The binder, a nanobody, covers a patch of strands and loops on the bacterial glycine cleavage system H protein. Valines, an alanine and a tyrosine give this surface a nonpolar character, interrupted by a serine, a lysine and acidic side chains.

Target sequence: MTNKVIKNLYYTKSDEWLKVEDDMGTVGITDYAQDQLGDIVYLEKIKKGKKLKQGEALTTIESVKAVSDVNTPVSGEVIEVNEKVMEDTSIINKEPYGEGWIAKINIDNKDELKKLMNNQEYSEYRKE

Starting nanobody: EVQLVESGGGLVQAGGSLRLSCVASGINSGLPFAAWYRQPPGNERDWVATIYRGRRYYADSVKGRFTVSRDNAKNTLYLQMNSLEPEDTATYYCWDLSKKIWGQGTLVTVSS

Predicted starting complex, target first:
Amino acid sequence: MTNKVIKNLYYTKSDEWLKVEDDMGTVGITDYAQDQLGDIVYLEKIKKGKKLKQGEALTTIESVKAVSDVNTPVSGEVIEVNEKVMEDTSIINKEPYGEGWIAKINIDNKDELKKLMNNQEYSEYRKE
Amino acid sequence: EVQLVESGGGLVQAGGSLRLSCVASGINSGLPFAAWYRQPPGNERDWVATIYRGRRYYADSVKGRFTVSRDNAKNTLYLQMNSLEPEDTATYYCWDLSKKIWGQGTLVTVSS
């Protein structure tokens, strides 16, 4: 079984992805992460306007198998939360890179992107 | 101090039934987010079933044969196992997902 990894995203070692558009970053969890977690049953509410530092917990996912933090790939302020996912967490399992995005962040410091992996580095990191 | 203690394992013929119990001590609120796992001999622990706020979830391999349930008054999680197959042979563990605590395990052996 090979989990999907998308080009033109940034990846963390804790299995988050980041799509960067100008100063906005969209955050979700990878296909690998949703596969390891199994059915997601709850996502902790995220407050719009919350300011986070790189690596800090954006939210917590509860699944049938585990409770795990979702860490922000970059420092910034939460400007949008995916309300569809808050109402139906199974979207994360079905479309982790698409409609299963979790939050959008106004990025404070684009230099932090240098600490993240590209798709090839992430694929090598998660080779299992 | 929180402890989970499984019981009810044993030797059973294929097609038979067993009911496992997991008693929680040191918890006043019961086991609202708890799971059963099993570890077949020489293999990794596999998820079996989860109870989450009254909802029940099952691995495909046990759907229709196993039932997870809970008695809050007794702080006890149950796994009713019917139509047992030799492939169900494993040590069964109770897991509290919230407190991240494992029980000691109870051995189930299903003979053909």

All structures and outcomes here are computed predictions, untested by experiment. Numbering is sequential along each chain and follows no antibody scheme.

At the start, the nanobody's CDR1 Phe33 rests on target Glu62 and Ser63. In CDR2, Thr50 touches target Val64, Tyr52 meets Val41, and Tyr57 spans both valines. CDR3 Leu97 lies against target Lys65 and Ala66. From the framework, Trp47 covers target Val64 and Lys65, and Tyr37 hydrogen-bonds to the Lys65 backbone. All substitutions are in the nanobody, and each round is compared with the working design, the best so far.

## Round 1

What does p.Leu97Tyr do in CDR3?

Prediction: It is expected to impair binding. Leucine sits against target Lys65 and Ala66, whereas the tyrosine variant has no reliable placement on the target. A large, rigid ring may fit poorly here.

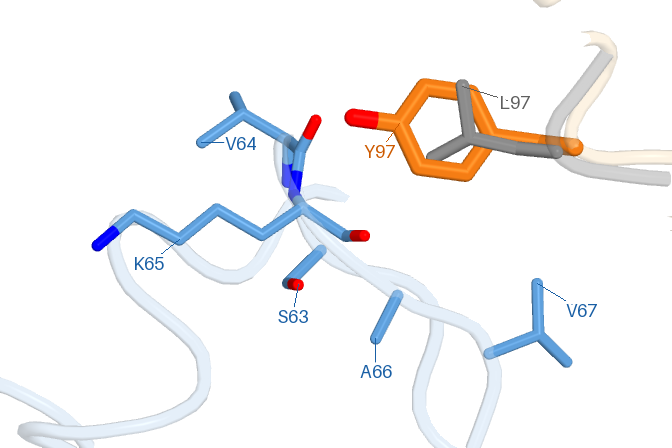
Here p.Leu97Tyr is overlaid on the earlier pose by target Ser63 to Val67, with the old side chain gray, the new one orange and target residues blue. Only one of the repeated predictions is pictured each time, with dashes for its possible hydrogen bonds; the text counts only contacts that most of the models share.

## Round 2

How does CDR2 take p.Thr50Tyr/p.Tyr52Phe?

Prediction: The pair is predicted to impair binding. Thr50 hydrogen-bonds to the target's Val64 backbone, and Tyr52 touches target Val41. The variant's contacts are uncertain. A much longer side chain at 50 probably cannot keep that bond, but either substitution could be responsible.

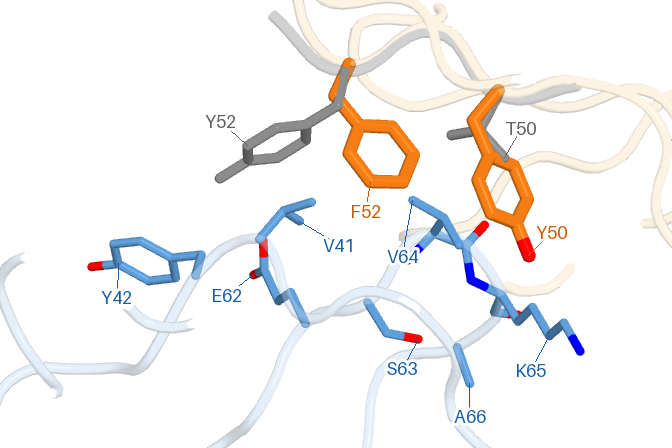
The pair p.Thr50Tyr/p.Tyr52Phe is overlaid on the earlier pose near target Val41, Glu62 and Val64.

## Round 3

What follows from p.Leu97Met?

Prediction: Modelled binding is impaired. Methionine is also nonpolar, yet no dependable arrangement replaces leucine's fit against target Lys65 and Ala66. This suggests that shape matters as well as hydrophobicity.

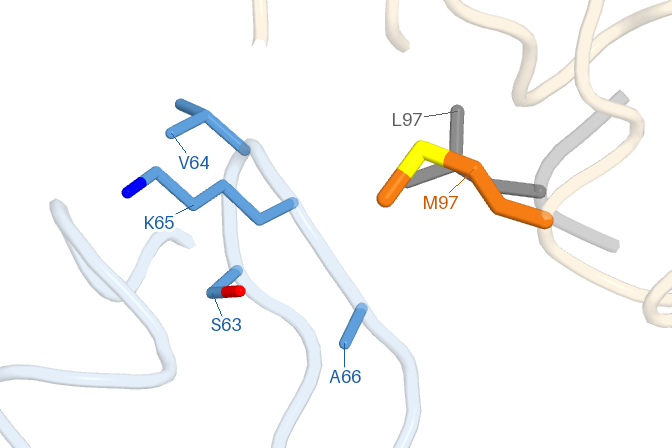
The p.Leu97Met site is shown with target Ser63 to Ala66.

## Round 4

How does p.Phe33Leu/p.Thr50Gly fare?

Prediction: These substitutions are computed to impair binding. They remove the ring lying on target Glu62 and Ser63 and the side chain touching target Val64, and the binding mode becomes unclear. Glycine may also loosen CDR2, though the effects cannot be separated.

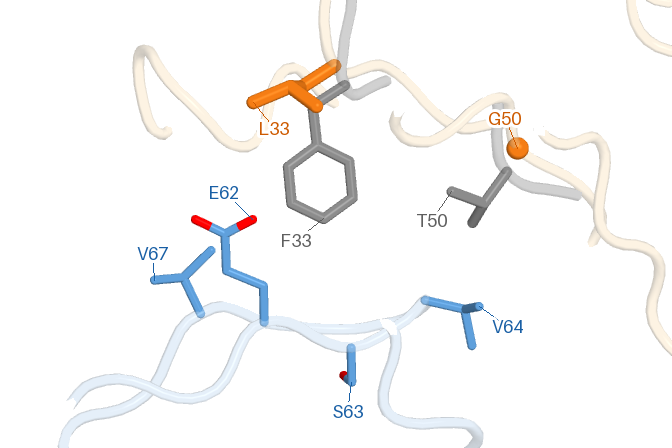
An overlay on the earlier pose shows p.Phe33Leu/p.Thr50Gly with target Glu62, Ser63 and Val64.

## Round 5

What is the effect of p.Tyr52Val/p.Leu97Asn?

Prediction: Impaired binding is expected. Valine has less reach toward target Val41 than tyrosine, and asparagine puts a polar amide where leucine meets target Lys65 and Ala66. Either could explain why the variant cannot be placed with confidence.

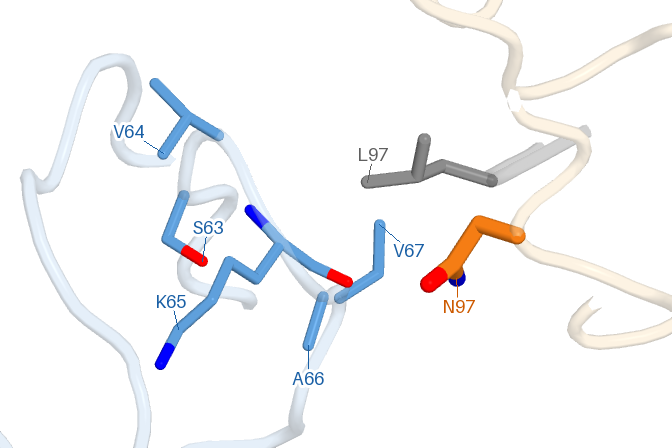
The p.Leu97Asn substitution appears beside target Ser63 to Val67.

## Round 6

What happens with p.Phe33Asn/p.Ser98Arg/p.Lys99Arg, spanning CDR1 and CDR3?

Prediction: The combination is predicted to improve binding and becomes the working design. Where Ser98 has no lasting contact, Arg98 forms a salt bridge with target Glu62. Asn33 gives up phenylalanine's packing, and position 99 makes no steady contact before or after. Nanobody Trp95 also gains a hydrogen bond to the target's Lys65 backbone. A positive charge plausibly suits Glu62 better than a nonpolar ring does, although no substitution is tested alone.

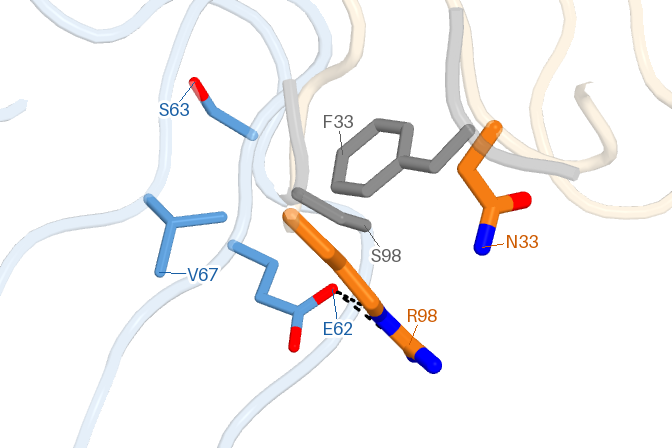
The p.Phe33Asn/p.Ser98Arg substitutions are drawn with target Glu62, Ser63 and Val67.

## Round 7

Where does p.Ala35Leu/p.Tyr57Trp lead?

Prediction: It greatly impairs modelled binding. Ala35 in CDR1 only grazes target Val64, while Tyr57 covers target Val41 and Val64. The variant finds no convincing position, perhaps because one or both larger side chains crowd Val64.

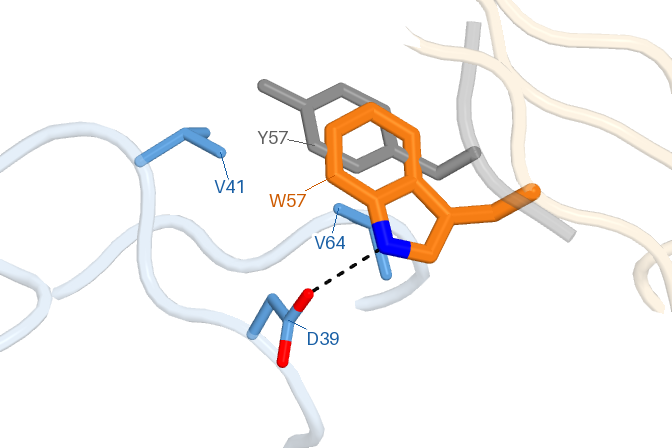
This view shows p.Tyr57Trp with target Asp39, Val41 and Val64.

## Round 8

What does p.Arg56Thr do in CDR2?

Prediction: Computed binding is essentially unchanged, and the working design keeps Arg56. Neither arginine nor threonine engages the target consistently, which probably explains why losing the charge matters little.

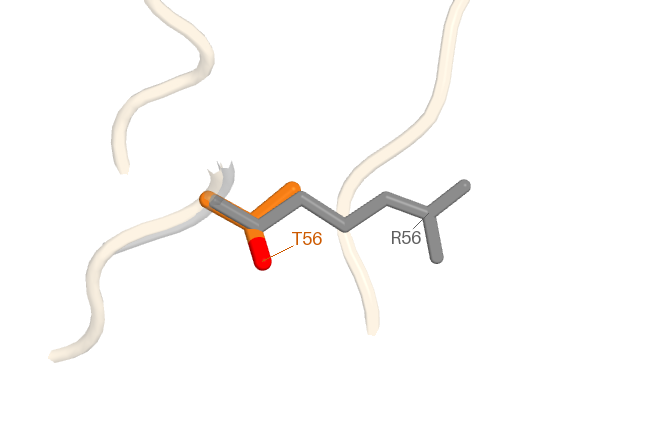
The p.Arg56Thr site is shown, with no target residue near enough to draw.

## Round 9

How does the design respond to p.Ala35Ser/p.Thr50Ile?

Prediction: Binding is expected to be severely impaired. Both original residues lie by target Val64, and the new contacts cannot be assigned. Isoleucine branches like threonine but lacks a hydroxyl to offer the target backbone, while serine adds polarity beside a nonpolar side chain. Either may contribute.

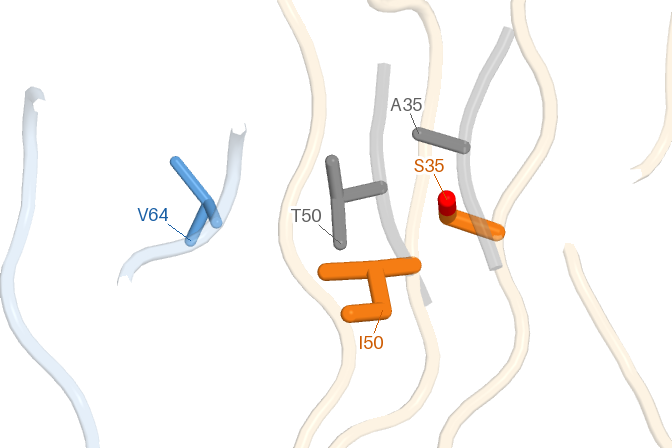
Target Val64 is drawn with p.Ala35Ser/p.Thr50Ile.

## Round 10

What about p.Tyr52Phe on its own?

Prediction: This substitution is predicted to impair binding. In the working design, Tyr52 touches target Val41 and now also hydrogen-bonds to target Glu62. Phenylalanine keeps the ring without the hydroxyl, and the placement becomes unreliable, suggesting that the bond helps in this design.

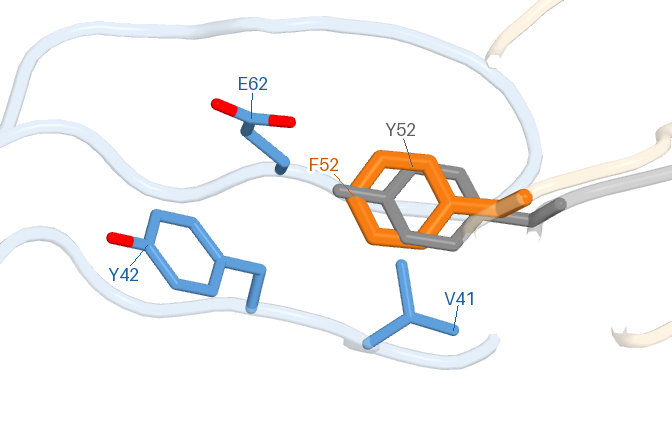
Here p.Tyr52Phe appears with target Val41, Tyr42 and Glu62.

## Round 11

What does the same exchange do elsewhere in CDR2, as p.Tyr57Phe?

Prediction: It improves predicted binding and is carried forward. Phe57 rests on target Val41 and Val64 just as tyrosine does, so the contacts alone do not explain the gain. A wholly nonpolar ring may suit these valines because it has no hydroxyl to pull away from water.

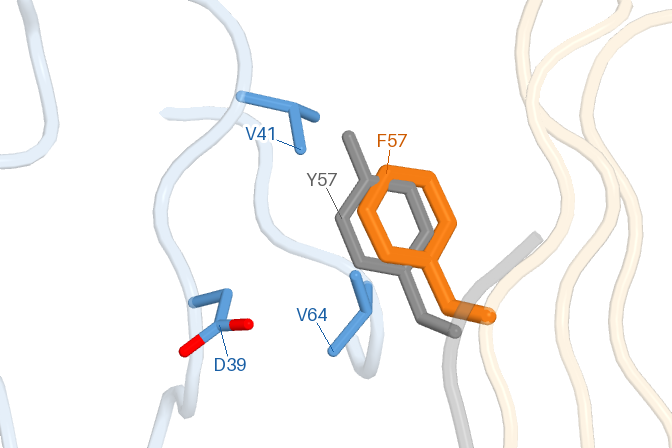
Target Asp39, Val41 and Val64 accompany p.Tyr57Phe.

## Round 12

How does p.Tyr52Gly/p.Phe57Tyr/p.Leu97Val compare?

Prediction: A large impairment of binding is computed. Glycine removes the Tyr52 side chain, which by now touches target Val41, Tyr42 and Glu62 and hydrogen-bonds to the last. Tyr57 reverses the previous round, and valine shortens the side chain facing target Lys65. With no trustworthy pose, the lost ring is a plausible cause but is not isolated.

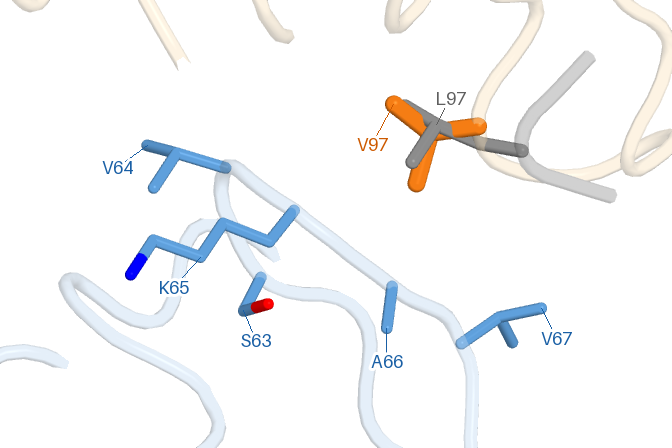
The p.Leu97Val substitution is shown against target Ser63 to Val67.

## Round 13

What comes of p.Leu97Pro?

Prediction: Proline is expected to impair binding sharply. Leucine's contact with target Lys65 gives way to an undefined interface. Proline restricts the backbone and lacks an amide hydrogen, so it may distort CDR3.

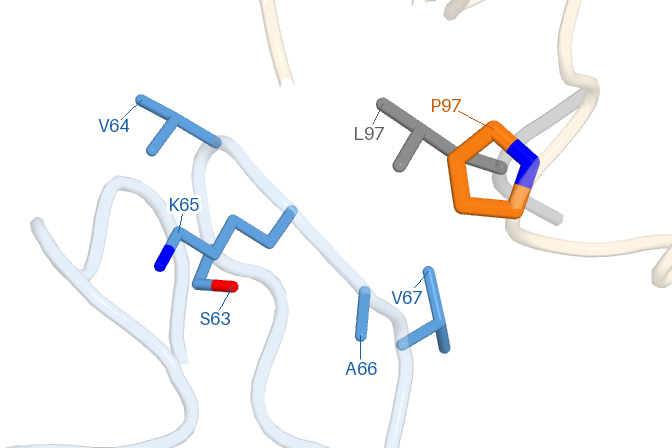
Target Ser63 to Val67 are drawn with p.Leu97Pro.

## Round 14

What results from p.Tyr52Lys/p.Leu97Ile/p.Lys100Tyr?

Prediction: Together they strongly impair modelled binding. A flexible, charged chain replaces the ring on target Val41, Tyr42 and Glu62. In CDR3, isoleucine alters the branching beside target Lys65, and tyrosine replaces a lysine that merely brushes target Val67. The variant has no settled placement, and the cause remains unresolved.

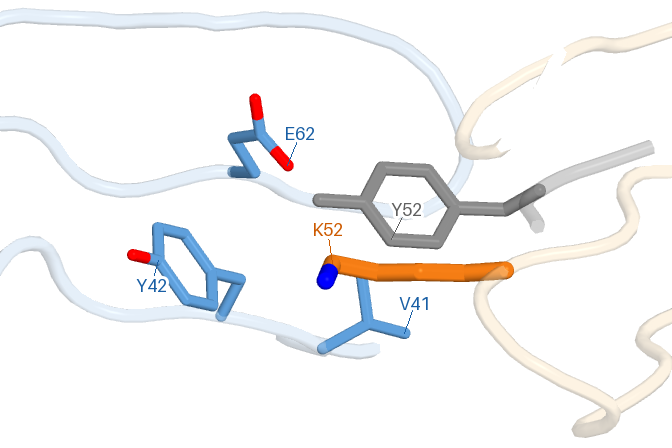
This view places p.Tyr52Lys beside target Val41, Tyr42 and Glu62.

## Round 15

How does p.Ala34Met/p.Leu97Val fare?

Prediction: The pair is predicted to improve binding greatly and joins the working design. Val97 contacts target Ala66 as well as Lys65. Position 34 in CDR1 has no steady target contact before or after, but neighbouring Asn33 now hydrogen-bonds to target Glu62 and the Ser63 backbone, and nanobody Phe57 reaches target Asp39. In exchange, nanobody Tyr37 loses its bond to the target's Lys65 backbone, and Tyr52 lets go of target Glu62.

Methionine may reshape the nanobody from within, or the shorter valine may let it settle differently. Neither can be credited alone, especially as Val97 also occurs in the unfavorable round 12.

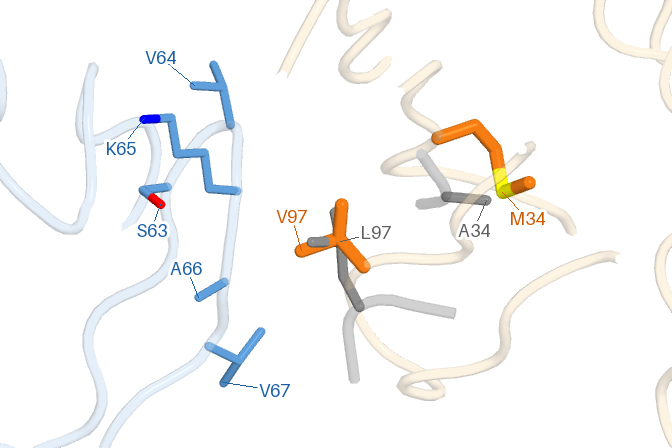
The pair p.Ala34Met/p.Leu97Val is shown with target Ser63 to Val67.

## Round 16

What is the effect of p.Ala35Tyr/p.Thr50Phe?

Prediction: Expected binding is heavily impaired. Aromatic rings replace small residues beside target Val64, and Thr50's hydroxyl is lost. Crowding, loss of the backbone hydrogen bond or both may explain why no credible pose emerges.

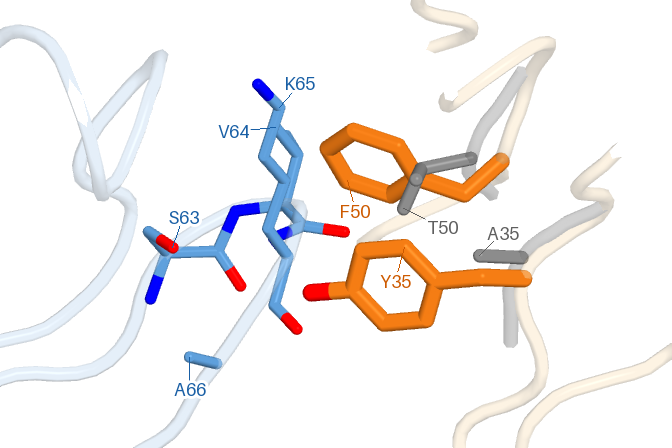
Overlaid on the earlier pose, p.Ala35Tyr/p.Thr50Phe appears with target Ser63 to Ala66.

## What the target wants

The best design overall comes from round 15 and carries p.Phe33Asn/p.Ala34Met/p.Tyr57Phe/p.Leu97Val/p.Ser98Arg/p.Lys99Arg. It is predicted to bind far better than the start, with moderate confidence in its interface.

Final nanobody: EVQLVESGGGLVQAGGSLRLSCVASGINSGLPNMAWYRQPPGNERDWVATIYRGRRFYADSVKGRFTVSRDNAKNTLYLQMNSLEPEDTATYYCWDVRRKIWGQGTLVTVSS

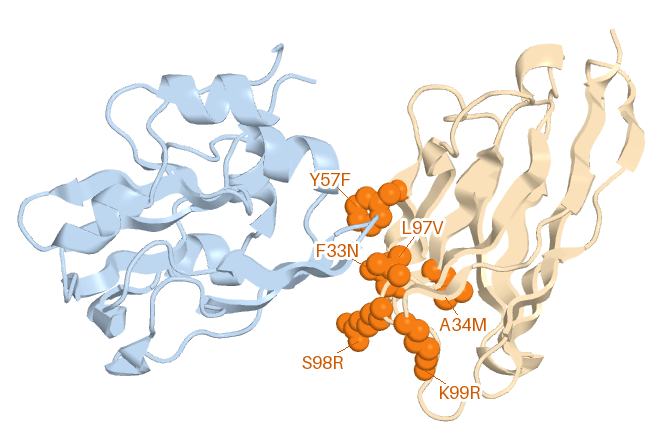
The final complex shows the target in pale blue and the nanobody in pale orange, with substituted side chains as orange spheres.

The predictions favor nonpolar cover for target Val41 and Val64, supplied by the rings of nanobody Trp47, Tyr52 and Phe57. Where the two are compared directly, tyrosine is preferred at 52 and phenylalanine at 57. Against target Lys65 and Ala66, they favor a compact aliphatic residue at 97, best of all valine accompanied by Met34.

They also favor polar partners for target Glu62, here nanobody Arg98 and Asn33. Hydrogen bonds from nanobody Asn33, Thr50 and Trp95 run to the target backbone at Ser63, Val64 and Lys65, respectively.

The predictions argue against tyrosine, methionine or proline at nanobody position 97. They also suggest keeping Ala35 small, Thr50 small and able to hydrogen-bond, and a ring at 52, although that evidence comes from combined substitutions.